Fitting a nanobody to an acidic, helical surface

The target, a DUF3969 family protein from Bacilli (possibly one domain of it), presents helices on which acidic side chains lie among hydrophobic ones. A binder must cover the greasy patches without stranding the neighboring charges away from water. Every structure and binding effect described here is a computational prediction, not a measurement.

The target sequence is: MNNKQSLEKIILIKILGIVNALEENLITIEEAEKILFSPYTIELLKTKKVSNEVLDILILGTELEDVLSLIPDKLNDSLSEIKQLSFQLLKQKNKYEIDDKVLR

The starting nanobody is: QVQLVESGGGLVQAGGSLRLSCAASGITSRPNTMAWYRQDPGKQRALVARIFLSKITDYDDSVKGRFTISRDNAKNTVHLQMNSLKPEDTAVYYCNALVKLEGRDYWGQGTQVTVSS

Computed backbone of the complex, before any changes:
Amino acid sequence: MNNKQSLEKIILIKILGIVNALEENLITIEEAEKILFSPYTIELLKTKKVSNEVLDILILGTELEDVLSLIPDKLNDSLSEIKQLSFQLLKQKNKYEIDDKVLR
Amino acid sequence: QVQLVESGGGLVQAGGSLRLSCAASGITSRPNTMAWYRQDPGKQRALVARIFLSKITDYDDSVKGRFTISRDNAKNTVHLQMNSLKPEDTAVYYCNALVKLEGRDYWGQGTQVTVSS
């Protein structure tokens, strides 16, 4: 209902878009890190009081390169988990309206 | 300050079980990976088991099927269930936590596991 909830909904939608693009080999993990899965983005969102559940999904995103490097056949499992956690949190927010100005 | 505190080590007979625990205190960012390493005298530390924040696990071949790593993300705690212990499992076991937001990892003090025949 508040600005924080609208921001979290937009972040979850962005996560889903990035994960789908990664699954389709349309972007690289490095690009996903520059867009959203970075320490800089996570620290910024902490200052905006984004919930730990959403921040933890972003931290999952930061480990994708490590998964690819160390256990590459598990990369799709990691992408699937990020997607499913994002669905679960987004379902909890279905009754909230999005403010178009959320990412400020 | 960040501290990793291991517990659960000790002396056990071959075929027995131990459960190692490691709790991270003073940590402000959730670790990406938590892991257990072992060190034999005169050797470098070697990975035993690793668990990602996603709960994906990675085991050394010598412990697959006998050891199980798990983590509690709410408590920043990692566990190693060690079953069917063999004398060659005798080592100092170290807890490790990688915090990518800080660009570094942390190590515990180590806990001795001794498996007697």

Residues are numbered sequentially along each chain, not by an antibody scheme. Changes are always in the binder, whose binding loops are CDR1, CDR2 and CDR3. Each variant is made from, and compared with, the best design so far.

The first variant is Asn32Ser, in CDR1, where the asparagine hydrogen-bonds to the target's Thr62 and the backbone of Ile59. It ranks lower. Serine rests against target Glu63 but makes neither bond, probably because it is too short, and binder Ser54 also loses its bonds to Glu63.

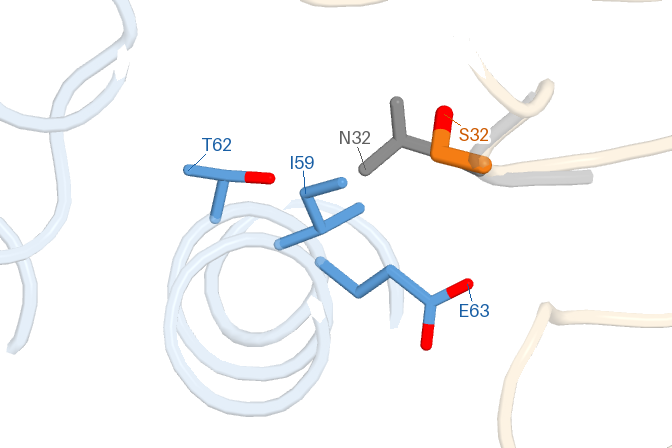
Asn32Ser beside target Ile59, Thr62 and Glu63, with the old side chain gray, the new one orange and target residues blue. Here and below, any dashes link polar atoms that lie close in one sampled model; the discussion ignores those that don't recur across predictions.

Ser29Asn + Leu101Val alters a CDR1 serine that only grazes target Lys46 and a CDR3 leucine lying against target Pro39 and Ile42. Predicted affinity is higher, and both changes are kept. Asn29 and the backbone of binder Thr28 now hydrogen-bond to Lys46, while Val101 contacts target Ile42 and Glu43. The new polar bonds are a plausible cause, though the valine may also contribute.

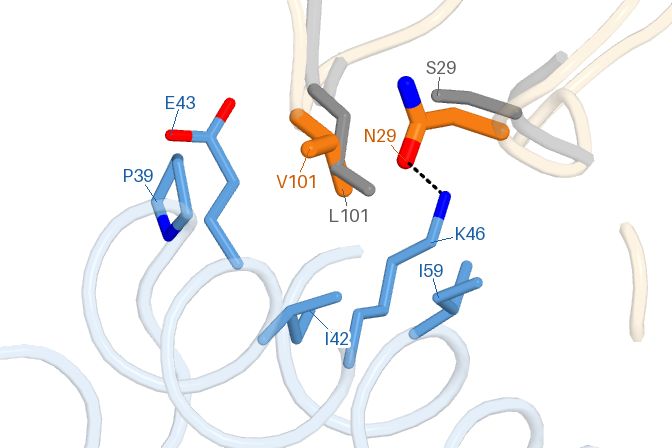
Ser29Asn and Leu101Val with target Pro39, Ile42, Glu43, Lys46 and Ile59.

Next comes Phe52Tyr + Lys100Asn. In CDR2, Phe52 sits against target Glu63, Asp66, Val67 and Ile71. In CDR3, Lys100 forms a salt bridge with Asp66 and a hydrogen bond to the backbone of target Thr62. The pair is expected to hurt. Asn100 still bonds to Thr62, but neither new residue engages Asp66, so losing the charge pairing may be part of the cost.

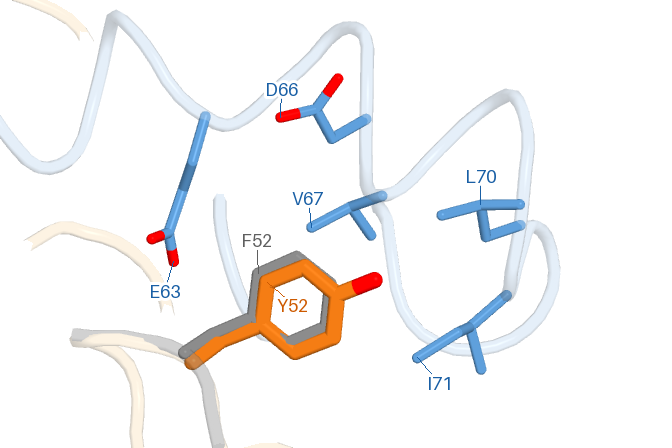
Phe52Tyr with target Glu63, Asp66, Val67, Ile71 and Leu70.

Ser54Lys + Lys100Tyr replaces the same lysine along with a CDR2 serine that bonds to target Glu63 through both backbone and side chain. This variant ranks far worse. The modelled complex is too uncertain for its contacts to be read. Crowding at position 54 and removal of the salt bridge are both possible causes.

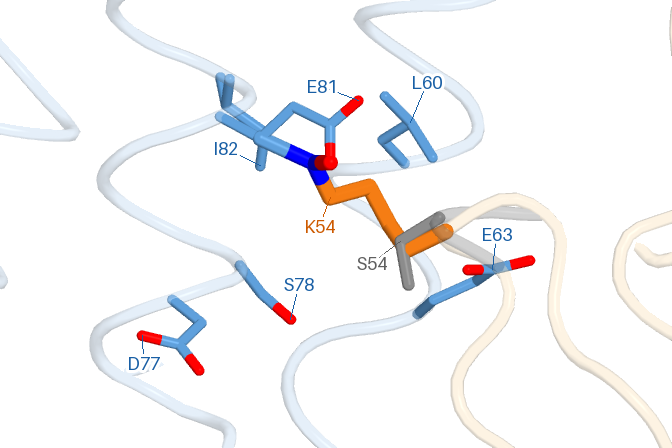
Ser54Lys amid target Leu60, Glu63, Asp77, Ser78, Glu81 and Ile82.

In Thr57Tyr + Lys100Trp, a CDR2 threonine that just brushes target Ile71 becomes aromatic, as does the lysine paired with Asp66. Predicted affinity is much lower. Tyr57 meets Ile71 and Trp100 lies against target Pro39 and Thr62, but the salt bridge is gone, along with hydrogen bonds from binder Thr28 and Asn32. Added packing apparently cannot repay these polar losses.

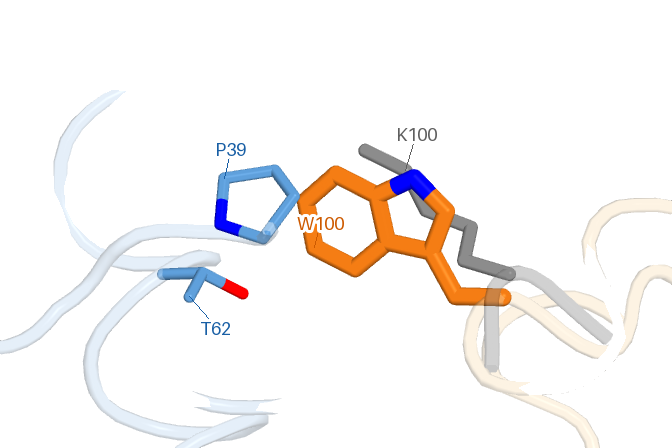
Lys100Trp near target Pro39 and Thr62, with the old binder overlaid on the new pose.

Leu98Gly + Val101Ser shrinks CDR3 residues: Leu98 has only marginal contact with target Asp66, and Val101 rests on Ile42 and Glu43. The changes are predicted to diminish binding. Gly98 makes no lasting contact, and Ser101 retains only Ile42. Serine offers that isoleucine less hydrophobic surface, and glycine may loosen the loop.

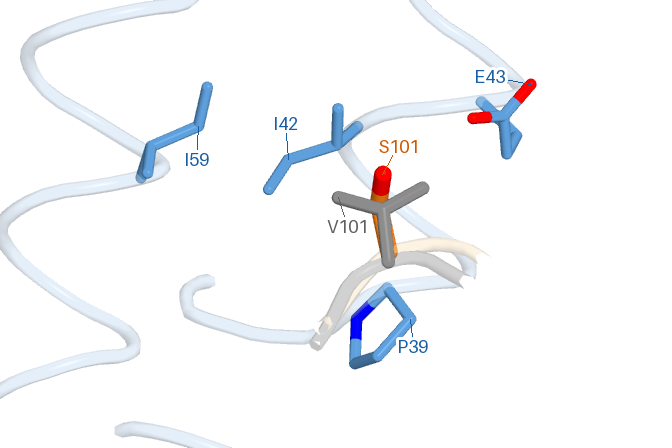
Val101Ser with target Pro39, Ile42, Glu43 and Ile59.

Arg50Asp + Leu98Asn involves residues at the margin, with Arg50 of CDR2 skimming target Leu70 and Leu98 skimming Asp66. The result ranks worse. Neither replacement holds a contact, and binder Asp58 slips off target Ile71. Such small contact differences explain little, but turning a positive charge negative near an acidic surface could be costly.

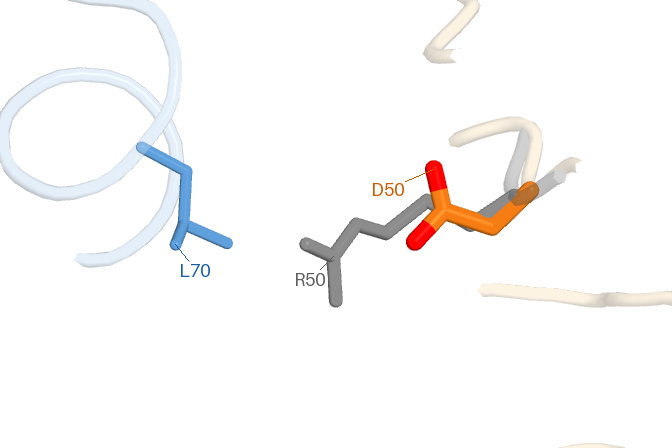
Arg50Asp near target Leu70.

Ile56Ser + Lys100Ala trims a CDR2 isoleucine lying against target Val67 and Lys74, together with the salt-bridging lysine. It ranks far lower. Ser56 keeps only Lys74, and Ala100 scarcely reaches the target. Every variant lacking Lys100 has fared worse, which suggests that the lysine matters, although it has never been changed alone.

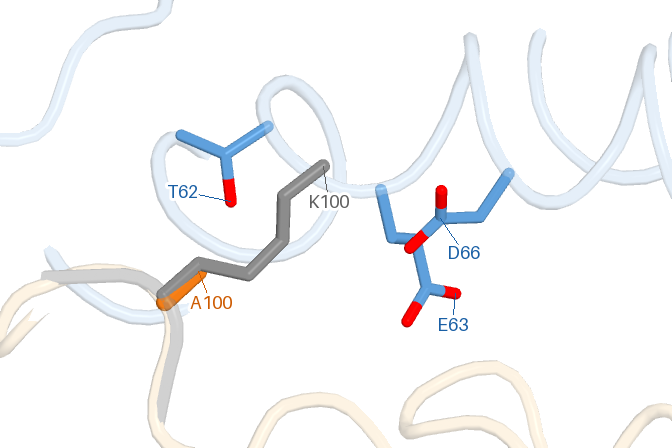
Lys100Ala with target Thr62, Glu63 and Asp66.

Leu53Met + Ile56Ser repeats that trimming with a different partner, a CDR2 leucine that contacts target Ile59 and Leu60 and bonds through its backbone to Glu63. This combination is predicted to boost binding, and both changes are carried forward. Met53 preserves those contacts and extends to target Asp56, while binder Phe52 gains target Leu70. The longer, flexible methionine may fit this stretch better. Ser56 is tolerated here, which points to Lys100Ala as the main problem in the previous variant.

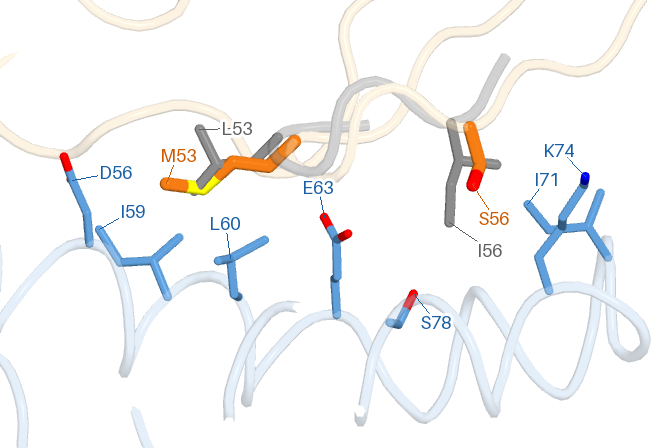
Leu53Met and Ile56Ser with target Asp56, Ile59, Leu60, Glu63, Ile71, Lys74 and Ser78.

Asn32Glu returns to the asparagine that bonds to target Thr62 and the Ile59 backbone, and by now also touches Glu63. Predicted affinity is lower. Glutamate keeps the Thr62 bond but loses the backbone one, and it brings a negative charge next to Glu63. Taken with the serine result, this suggests that the position needs both the reach and the hydrogen-bond donor of an amide.

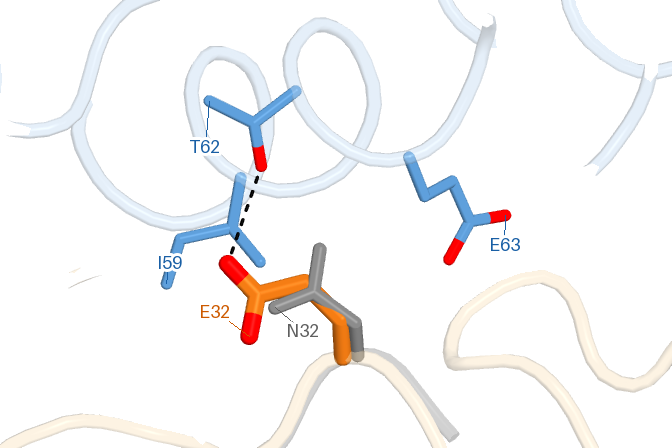
Asn32Glu with target Ile59, Thr62 and Glu63.

Asn29Leu + Asp58Asn changes the asparagine bonded to target Lys46 and a CDR2 aspartate resting on target Ile71. This is expected to hurt. Asn58 still touches Ile71, but Leu29 finds no stable partner. Binder Thr28 also lets go of Lys46, and Asn32 loses its bond to the target backbone, so a less secure CDR1 is the likelier explanation.

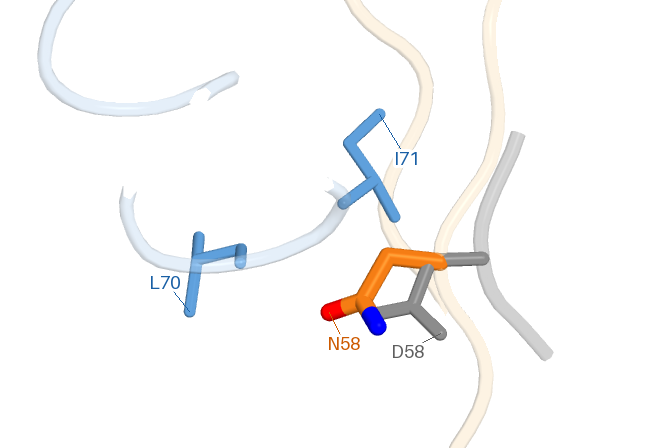
Asp58Asn near target Leu70 and Ile71.

Phe52Leu + Asp58Leu replaces that aspartate and the phenylalanine, which now spans target Glu63, Asp66, Val67, Leu70 and Ile71. The variant ranks much worse. Leu52 misses Asp66 and Leu70, and although Leu58 picks up Leu70, binder Ser56 loses target Lys74. A branched side chain may be unable to cover this patch as a flat ring does.

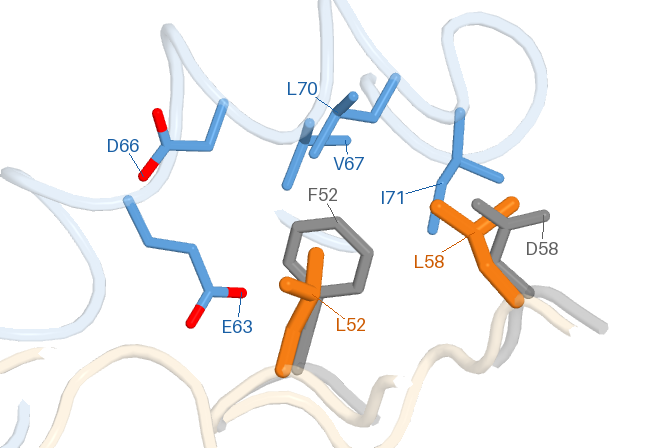
Phe52Leu and Asp58Leu with target Glu63, Asp66, Val67, Leu70 and Ile71.

Ser54Ala removes the hydroxyl from the serine whose side chain and backbone both bond to target Glu63. It ranks higher and joins the best design so far. Alanine keeps the backbone bond and settles against target Ser78 and Glu81, while binder Thr28 loses its bond to Lys46. A hydrogen bond must repay the cost of shedding water, and here a small nonpolar group seems the better trade.

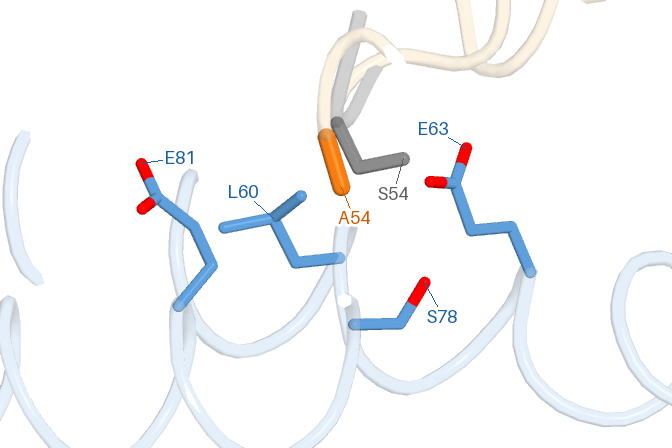
Ser54Ala with target Leu60, Glu63, Ser78 and Glu81.

Phe52Leu + Met53Leu replaces the ring spanning target Glu63 to Ile71 and the methionine lying along target Asp56, Ile59 and Leu60. Binding is predicted to diminish sharply. Leu52 holds only Glu63 and Val67, and Leu53 no longer reaches Asp56. Both variants with Leu52 fall far behind, which implicates the missing ring, though undoing the methionine may add to the loss.

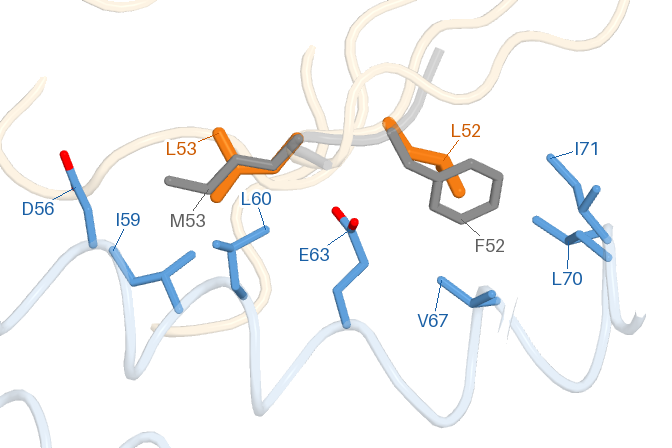
Phe52Leu and Met53Leu with target Asp56, Ile59, Leu60, Glu63, Val67, Leu70 and Ile71.

Phe52Tyr + Ser56Thr adds a hydroxyl to that ring and a methyl to the serine touching target Lys74. Predicted affinity is far lower. Tyr52 retains only target Glu63 and Leu70, Thr56 moves to Ile71, and binder Asp58 loses Ile71. Both tyrosine variants give up contact with Asp66, so the hydroxyl may disturb how the ring sits, although the threonine could share the blame.

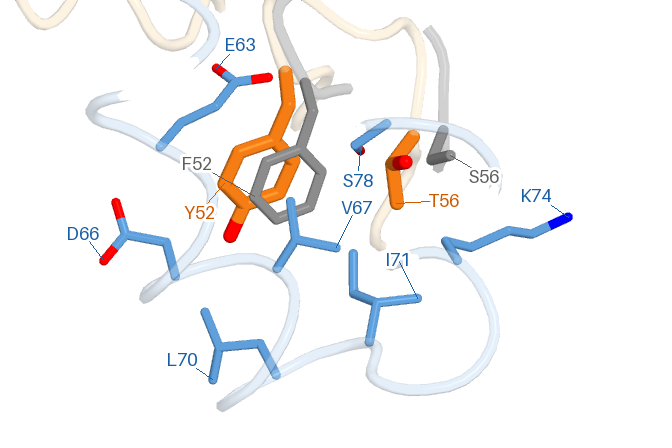
Phe52Tyr and Ser56Thr with target Glu63, Asp66, Val67, Leu70, Ile71, Lys74 and Ser78.

Thr28Pro changes a CDR1 threonine that now only brushes target Lys46. It ranks about the same and is not kept. Proline makes a backbone hydrogen bond to Lys46, but that bond has come and gone in other variants and seems to count for little.

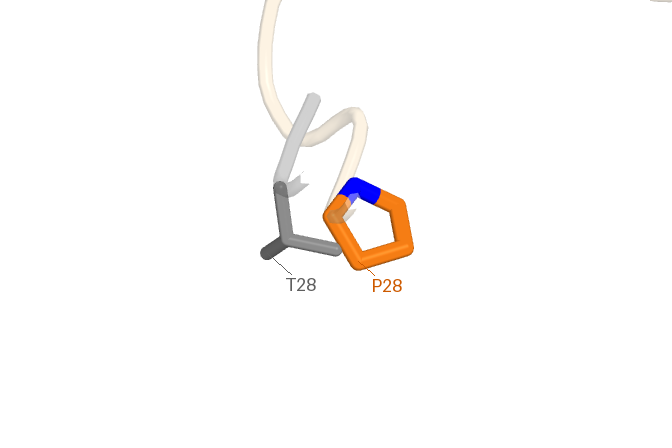
Thr28Pro, with no target residue close enough to be drawn.

The best design overall carries Ser29Asn + Leu53Met + Ser54Ala + Ile56Ser + Leu101Val. It ranks far better than the start, and its interface is predicted with confidence.

Its sequence is: QVQLVESGGGLVQAGGSLRLSCAASGITNRPNTMAWYRQDPGKQRALVARIFMAKSTDYDDSVKGRFTISRDNAKNTVHLQMNSLKPEDTAVYYCNALVKVEGRDYWGQGTQVTVSS

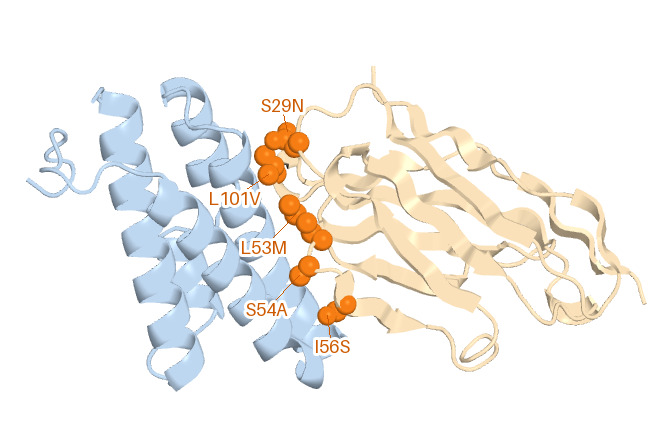
The final complex, with the target pale blue, the binder pale orange and side chains that differ from the start as orange spheres.

For this target, the predictions favor a compact hydrophobic center in CDR2. That means phenylalanine at binder position 52 over target Val67, Leu70 and Ile71, methionine at 53 along Ile59 and Leu60, and alanine at 54, with its backbone bonded to Glu63. Serine suffices at 56, and valine suits 101 beside target Ile42.

Around that center they favor well-matched polar partners: binder Lys100 for target Asp66, Asn32 for Thr62 and the Ile59 backbone, and Asn29 for Lys46. Binder Arg30 also pairs with target Asp56, although it was never varied. They disfavor tyrosine or leucine at 52, uncharged residues at 100, serine or glutamate at 32, and new negative charges facing this acidic surface. The preferences at 32 and 54 rest on single changes, while the others are inferred from changes made in pairs.